Designing a minibinder against Gordonia holo-[acyl-carrier-protein] synthase

The binder covers a surface of Gordonia holo-[acyl-carrier-protein] synthase made mostly of beta strands, where nonpolar side chains lie among small polar and charged ones. The binder has 64 residues, forming two helices joined by a loop.

Target sequence: MSVVGVGIDMVSVPEFSEQLSTPGSTFIGHFSVGERRDVADRTGDGARNLAARWAAREAVIKAWSSSRFGLPPLLPETAVNEVEIQTDAHGRPRVRLHGDLANAIGHLQIHVSLTHDGDMAAAVAVLEERPAD

Starting binder sequence: MRRRRRRLARKIERALFKYRKEMMKALKKLPPNPSPEERARVMAQLERLARRAMREIEEIRREQ

Structure prediction before any mutation:
Amino acid sequence: MSVVGVGIDMVSVPEFSEQLSTPGSTFIGHFSVGERRDVADRTGDGARNLAARWAAREAVIKAWSSSRFGLPPLLPETAVNEVEIQTDAHGRPRVRLHGDLANAIGHLQIHVSLTHDGDMAAAVAVLEERPAD
Amino acid sequence: MRRRRRRLARKIERALFKYRKEMMKALKKLPPNPSPEERARVMAQLERLARRAMREIEEIRREQ
């Protein structure tokens, strides 16, 4: 197995929240009803957790873009819409891909790690070749 | 082959865990509402840490 690319992103939680609240924005469409409810509740880490997921989505896109150094960009700006970050009951993240992005990189093993502290969230994504079997 | 793959996966997971901790430490250096310059400095630090993690992962696989 070999690493194909590494991506990193850092997101401001207040700026993320402001963007999510902007009237007429398509930004809110990147998130499920449940995710939007968690942010709106504001009784916990909802906004920070969602910002960390957004950072992870962006990190995946950056990891793929960096793997294509010297080649034309193939992904539209909307490719981030095709990355979904899920978490299990224990908080472990998993990446699910959709659409054209799934066709392009669904054959890769994707690892993500995400965190937040204070007003910032950050994530790293590593893309690896899957074993041949 | 399955045992070797599981050993590799655990080593890679440990490397990512170390990077996560370093990432959290870097975020703790930022004040509330950090300036663009402060964000850029921490982002550059995170990028350096990611490159170190990537090299460690490549070395882990080379040992096999």
């Amino acid at each position: 197995m070999s690493v194909v690319g590494v991506g990193i992103d850092m997101v401001s939680v207040p700026e993320f929240s402001e963007q999510l609240s902007t009237p007429g924005s398509t930004f809110i469409g990147h998130f499920s009803v449940g995710e939007r409810r968690d942010v709106a509740d504001r009784t916990g880490d909802g906004a920070r957790n969602l910002a960390a997921r957004w950072a992870a989505r962006e990190a995946v896109i950056k990891a793929w873009s960096s793997s294509r150094f010297g080649l034309p960009p193939l992904l539209p700006e909307t490719a981030v819409n095709e990355v979904e970050i899920q978490t299990d009951a224990h908080g472990r993240p998993r990446v699910r891909l959709h659409g054209d992005l799934a066709n392009a990189i669904g054959h890769l093993q994707i690892h993500v790690s995400l965190t937040h502290d204070g007003d910032m969230a950050a994530a790293v994504a590593v893309l690896e070749e899957r074993p041949a079997d | 082959m399955r045992r070797r793959r599981r050993r590799l996966a655990r080593k890679i997971e440990r490397a990512l865990f170390k990077y996560r901790k370093e990432m959290m430490k870097a975020l703790k250096k930022l004040p509330p509402n950090p300036s663009p310059e402060e964000r850029a400095r921490v982002m550059a630090q995170l990028e350096r840490l990611a490159r170190r993690a990537m090299r460690e992962i490549e070395e882990i696989r080379r040992e096999q």

All structures and outcomes here come from comparing computer predictions, and none is measured. Each mutant is made from the best design so far, called the parent, and judged against it. Edits always refer to the binder.

Are L16R, M54V and E58V together a predicted gain, loss or wash?

Result: A large loss. In the parent, L16 on the first helix rests against target H111. On the second, M54 covers target V3 and V6, and E58 grazes V3. The mutant cannot be placed reliably, so its contacts are unknown. Burying a charged arginine could be costly, but no edit can be blamed alone.

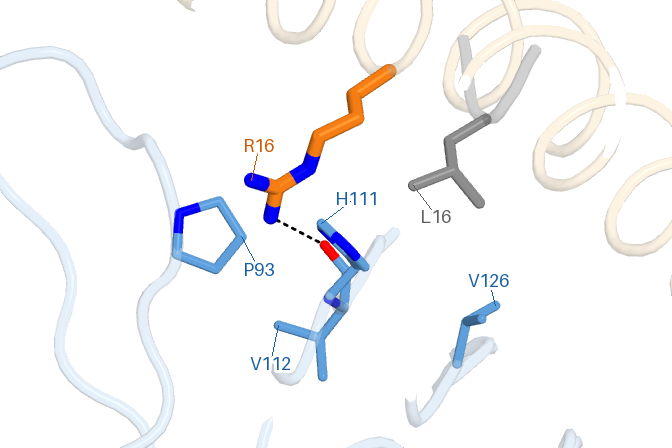
L16R near target H111, V112 and V126, with the old side chain gray, the new one orange and target residues blue. Dashes in these pictures mark polar contacts in a single prediction; the text goes by what most predictions agree on, which may be fewer bonds.

Say whether I12F raises predicted binding.

Result: It doesn't; it lowers it. I12, on the binder's first helix, only brushes target H111 and E128. A rigid phenylalanine ring may need more room than this spot offers, though the mutant's placement is too uncertain to confirm that.

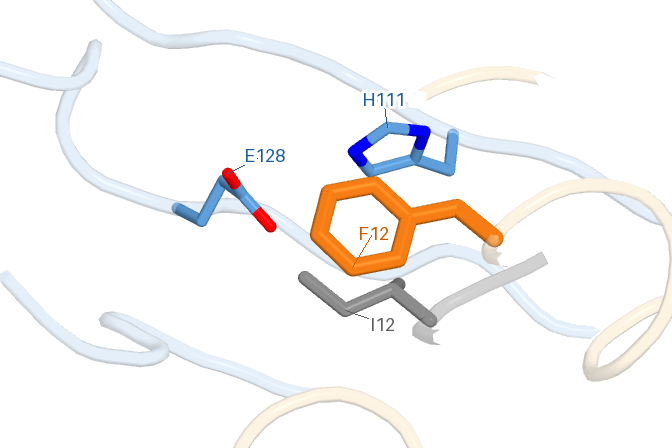
I12F beside target H111 and E128.

Does E58A tend to improve or spoil modelled binding?

Result: It tends to spoil it. The second-helix glutamate makes only glancing contact with target V3, and the alanine mutant has no dependable bound position. So faint a contact does not explain the loss.

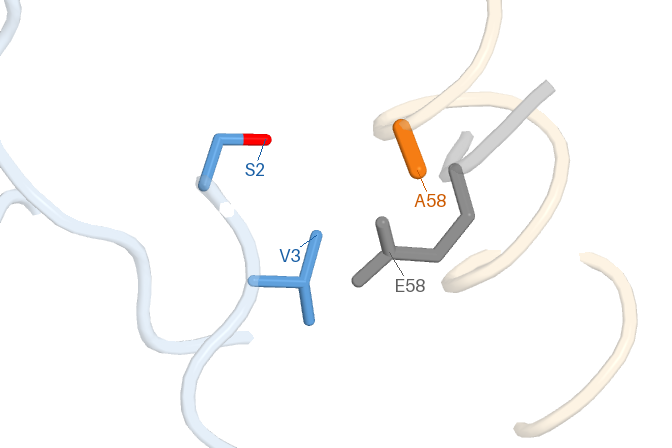
E58A beside target S2 and V3.

How would predicted binding shift if the binder took on R20Q and L46V?

Result: It would likely weaken sharply. R20 on the first helix hydrogen bonds to the backbone of target L114, while L46 on the second leans on target I8. Both replacements are shorter and might fall short of these partners, but there is no trustworthy mutant complex to check.

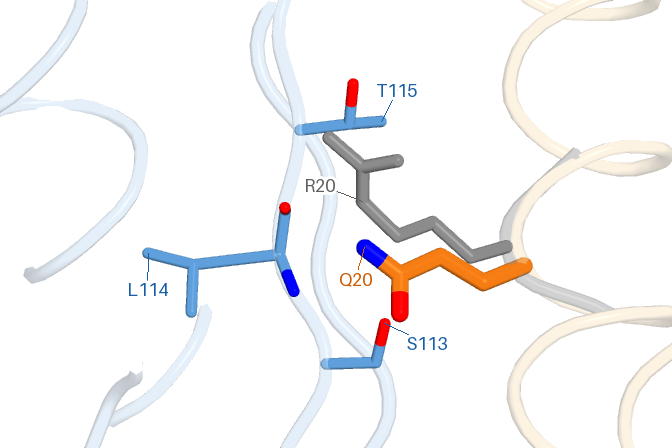
R20Q overlaid on the parent's pose, with target S113, L114 and T115.

A quick check on A50F with R61N: predicted gain, loss or wash?

Result: A large loss. On the parent's second helix, A50 skims target V6 and R61 lies against target S2. Phenylalanine could crowd the strands, and asparagine lacks arginine's reach. With the mutant's position unresolved, either or both could be responsible.

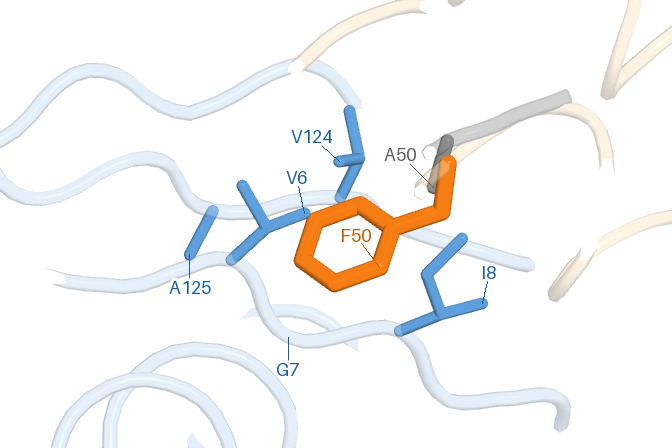
A50F overlaid on the parent's pose, with target V6, G7, I8 and V124.

Say whether M23R with L30I raises computed binding.

Result: It doesn't; it lowers it greatly. M23 on the first helix nestles among target S113, T115, A122 and A123, and L30 in the loop meets target M10 and M120. No reliable arrangement emerges for the mutant. A charge in methionine's snug site is a plausible cause, although the loop edit may contribute.

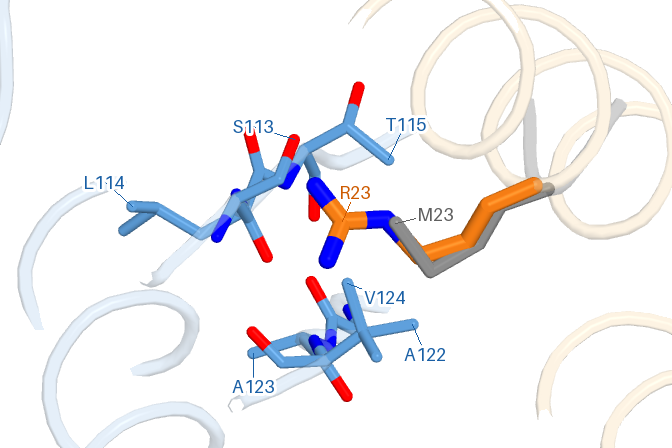
M23R overlaid on the parent's pose, with target S113, T115, A122 and A123.

Is M54A expected to improve or spoil binding?

Result: It is expected to improve it greatly, and this mutant becomes the parent. Alanine on the second helix keeps methionine's contact with target V3 but gives up V6. Elsewhere, binder E13 gains a salt bridge to target R92, binder L46 reaches target M10, and binder R5 leaves target P131. The long methionine may have kept the helices from settling well against the strands.

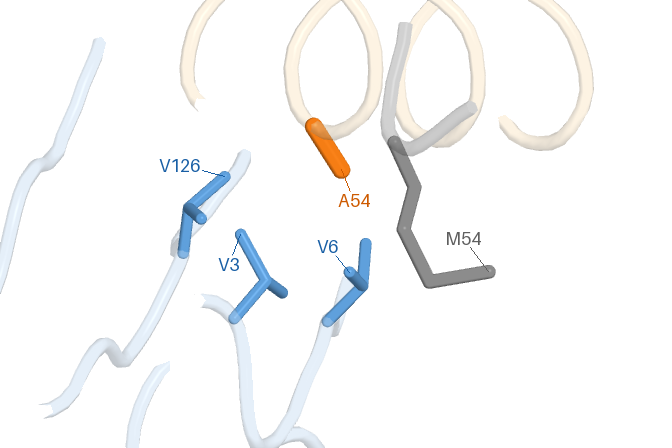
M54A with target V3, V6 and V126.

How would modelled binding shift with K28Y, M43Y and E58V?

Result: It would likely weaken. On the first helix, Y28 still touches target D117 but loses lysine's salt bridge to it. On the second, Y43 keeps target I8 and M10, drops D9, and hydrogen bonds to target K62 and the I8 backbone, while V58 draws away from target V3. The new bonds apparently fail to offset the losses, though the edits cannot be separated.

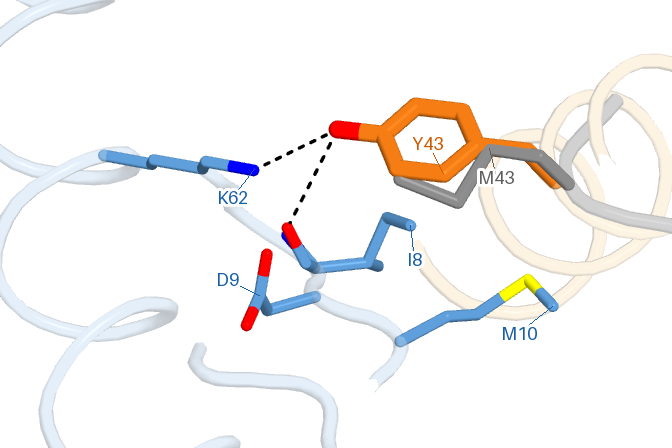
M43Y with target I8, D9, M10 and K62.

Do P32Q and P34V add up to a predicted gain, loss or wash?

Result: A loss. In the binder's loop, position 32 hardly meets target D119 either way, and V34 loosens proline's contact with target M120. Binder R20 also loses its hydrogen bond to target L114. Prolines restrict the backbone, so these may hold the loop in a useful shape.

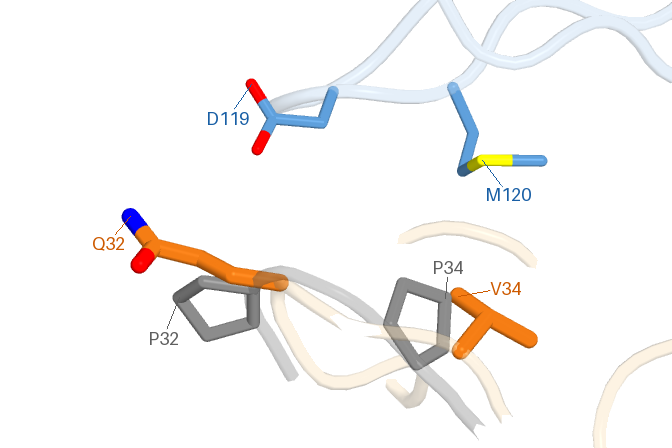
P32Q and P34V beside target D119 and M120.

Say whether M23Y raises predicted binding.

Result: It doesn't; it lowers it steeply. The parent's M23 spreads across target S113, L114, T115, A123 and V124, whereas tyrosine retains only V124. The backbone hydrogen bond between binder L16 and target S113 also disappears. A flexible methionine probably follows this surface as a broad, stiff ring cannot.

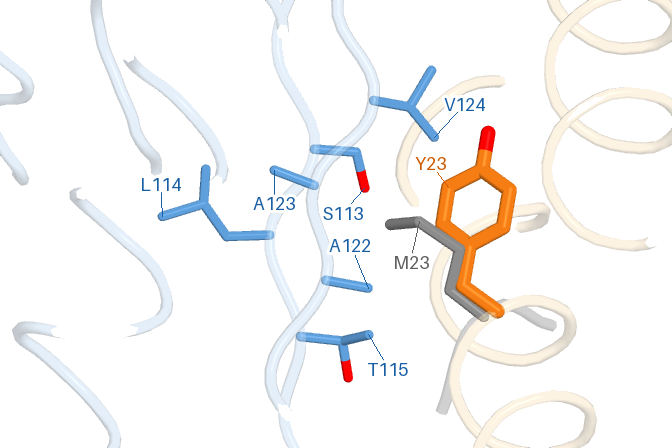
M23Y among target S113, L114, T115, A123 and V124.

Do L16I, P34K and A54V together tend to improve or spoil computed binding?

Result: They tend to spoil it badly. In the parent, L16 engages target H111 and S113, P34 meets target M120, and A54 touches target V3. The mutant's docking is too uncertain to read. Isoleucine's branching near the backbone or the loss of a loop proline might matter, but the outcome belongs to the whole combination.

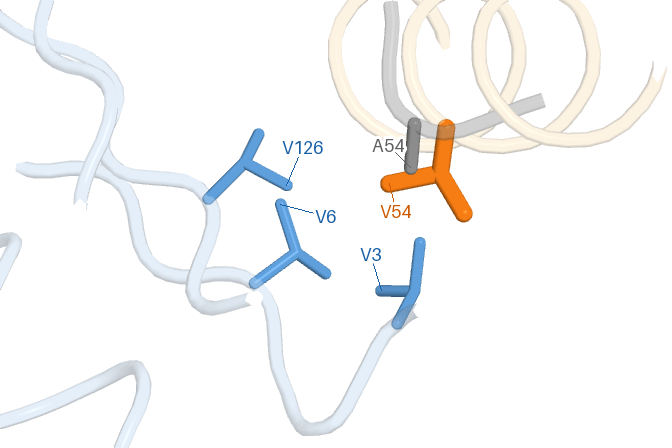
A54V with target V3, V6 and V126.

How would predicted binding shift if the binder took on E22Q?

Result: It would probably not shift, and the parent stays. Neither glutamate nor glutamine at this first-helix position keeps a lasting contact with the target, so the charge seems to matter little.

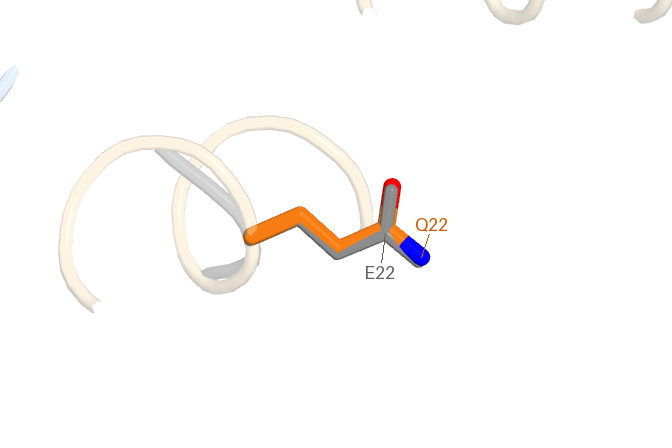
E22Q, with no target residue near enough to draw.

Is R5E a predicted gain, loss or wash?

Result: A wash, so the edit is not kept. Near the start of the first helix, R5 forms a salt bridge with target D133, and glutamate puts a like charge there instead. D133 ends the target chain, where mobility and surrounding water may soften both attraction and repulsion.

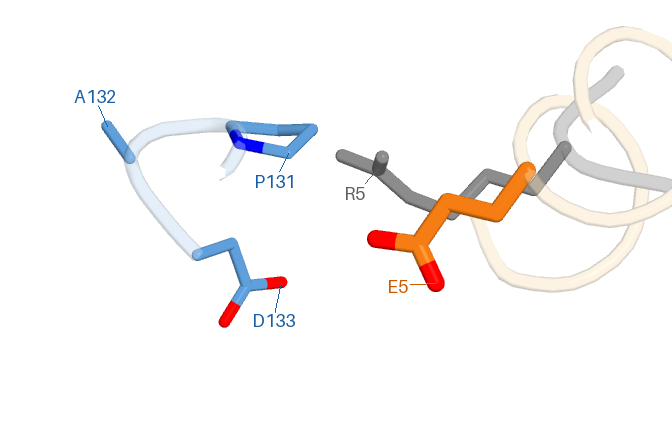
R5E near target P131, A132 and D133.

Say whether M43A with R61V raises modelled binding.

Result: It doesn't; it lowers it greatly. Binder M43 covers target I8, D9 and M10, a patch that alanine scarcely reaches. V61 trades arginine's salt bridge with target E128 and contact with P131 for a contact with target M1. Binder L27 and R39 also lose hold of target M10. Lost packing and lost charge pairing may both contribute.

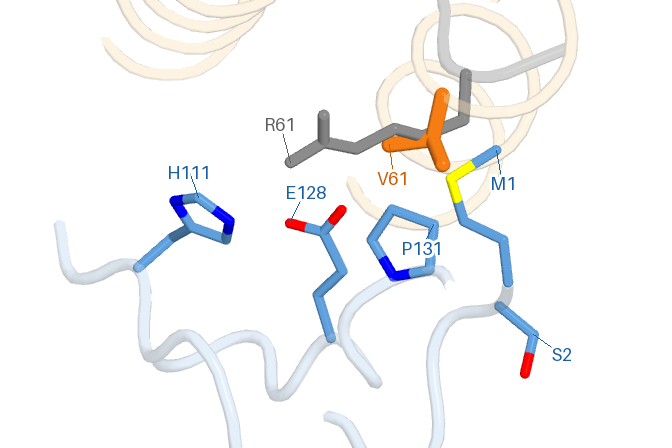
R61V with target M1, S2, E128 and P131.

Would you expect R61E to improve or spoil binding?

Result: It is predicted to spoil it. Near the end of the second helix, glutamate touches target M1 but sets a negative charge beside target E128, arginine's former salt-bridge partner. This single edit suggests that charge matters more here than at binder position 5, although contact with target P131 is lost too.

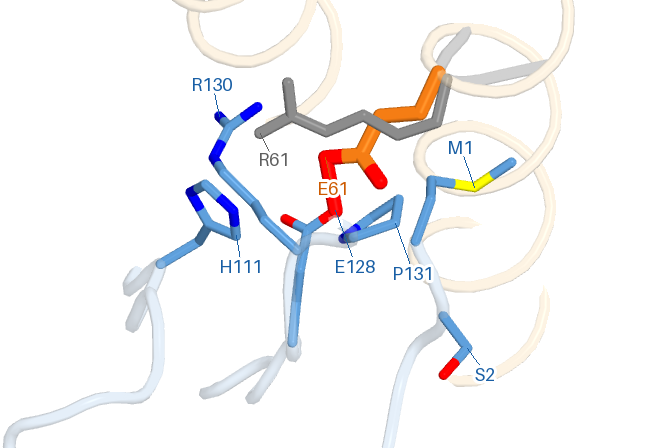
R61E with target M1, E128, R130 and P131.

How would computed binding shift with L30Y?

Result: It would likely weaken. Leucine in the binder's loop sits against target M120, while tyrosine finds no stable partner. The salt bridge from binder R39 to target E15 also goes, suggesting that the larger ring disturbs the region around the loop.

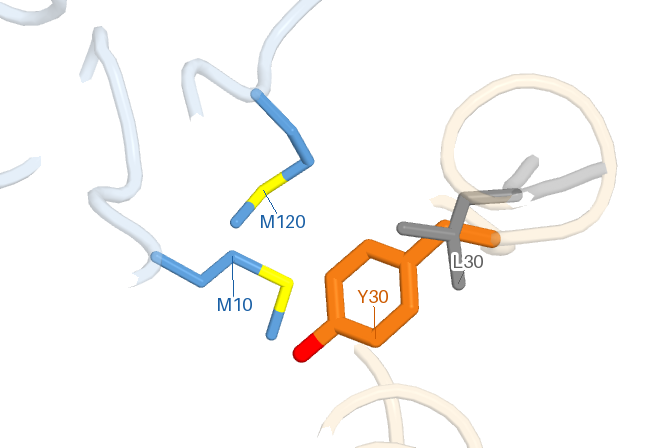
L30Y near target M10 and M120.

A quick check on M24Y with A54V: predicted gain, loss or wash?

Result: A gain, and both edits enter the parent. On the first helix, M24 only skirts target T115, H116 and D117, whereas tyrosine lies against D117 and hydrogen bonds to it. V54 keeps target V3 and adds V6, perhaps filling space without methionine's length. Neither edit earns sole credit, but valine's presence in earlier losing combinations evidently does not rule it out.

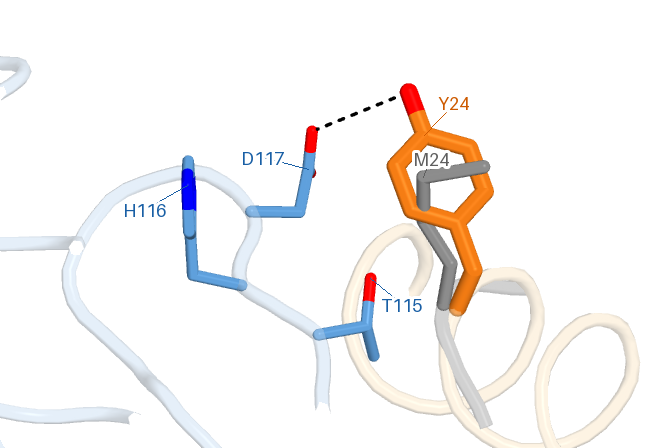
M24Y beside target T115, H116 and D117.

Say whether E13D with A50G raises predicted binding.

Result: It doesn't; predicted binding is flat, and neither edit is kept. First-helix position 13 has no persistent target partner in this parent or the mutant. On the second helix, glycine gives up most of alanine's contact with target I8, and binder L30 and R39 slip off target M120. The contacts do not explain why this costs so little.

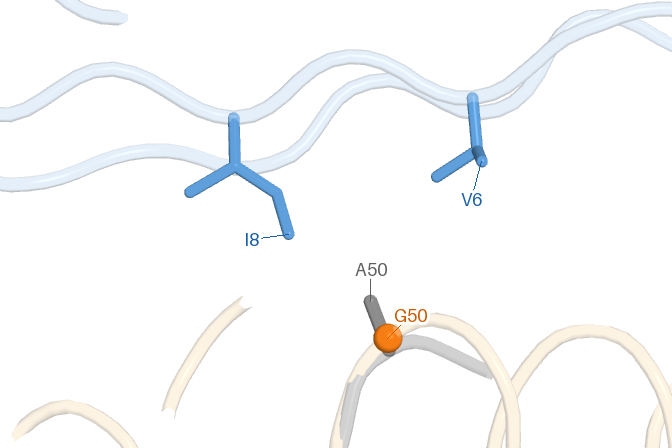
A50G near target V6 and I8.

Do L16M, Y19N and M43F together tend to improve or spoil modelled binding?

Result: They tend to improve it, and all are carried forward. On the first helix, M16 keeps the contact with target H111 and the backbone hydrogen bond with S113, and adds packing against V112 and S113. N19 exchanges tyrosine's contact with target V124 for a hydrogen bond to S113, while binder M23 takes up V124. On the second helix, F43 covers target D9 as well as I8 and M10. Flexible and small polar side chains may suit the area around target S113, and a nonpolar ring the I8 patch, but their separate effects are unknown.

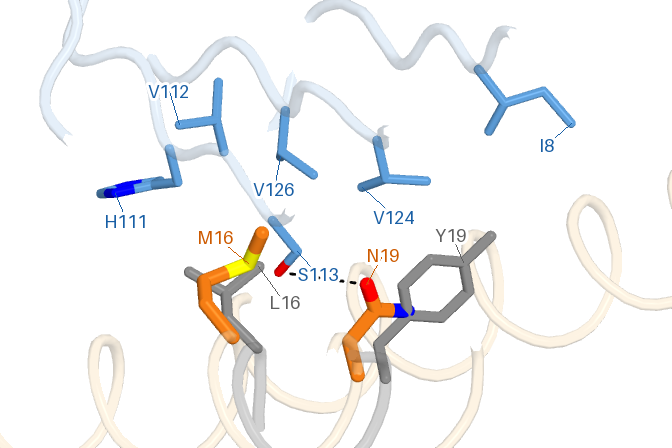
L16M and Y19N with target H111, V112, S113 and V124.

The best design overall carries L16M, Y19N, M24Y, M43F and M54V relative to the start. Its complex is modelled with confidence, and it is predicted to bind far better than the starting binder.

Final binder sequence: MRRRRRRLARKIERAMFKNRKEMYKALKKLPPNPSPEERARVFAQLERLARRAVREIEEIRREQ

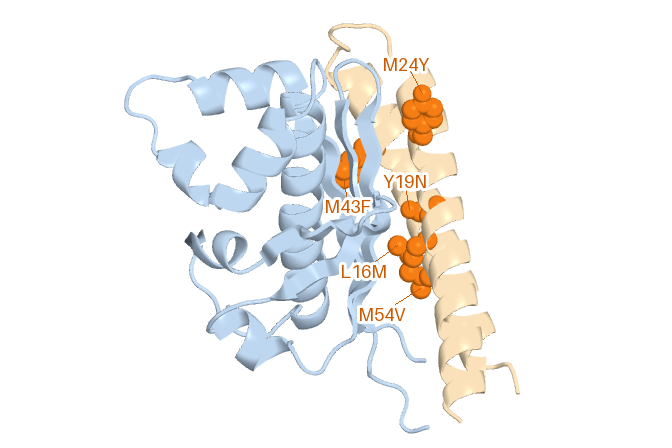
The whole final complex, with the target pale blue, the binder pale orange and side chains that differ from the start as orange spheres.

On the binder's first helix, the predictions favor flexible nonpolar side chains against the strands: M16 at target H111 to S113, M23 across target S113 to T115, A123 and V124, and L27 around target M120 to A122. Polar partners accompany them, with N19 bonding to target S113, and Y24 and K28 meeting target D117. In the loop, they favor keeping L30 and P34 against target M120.

On the second helix, they favor a large nonpolar residue at 43 over target I8 and M10, a compact alanine or valine at 54 beside target V3, glutamate at 58, and arginine at 61 to pair with target E128. Support for M16, N19, Y24, F43 and V54 comes only from combined edits.

Single edits argue against aromatic rings at binder positions 12, 23 and 30, a long methionine at 54, alanine at 58 and a negative charge at 61. With less certainty, the predictions also disfavor arginine at 16 or 23, alanine at 43, a bulky ring at 50 and replacing the loop prolines.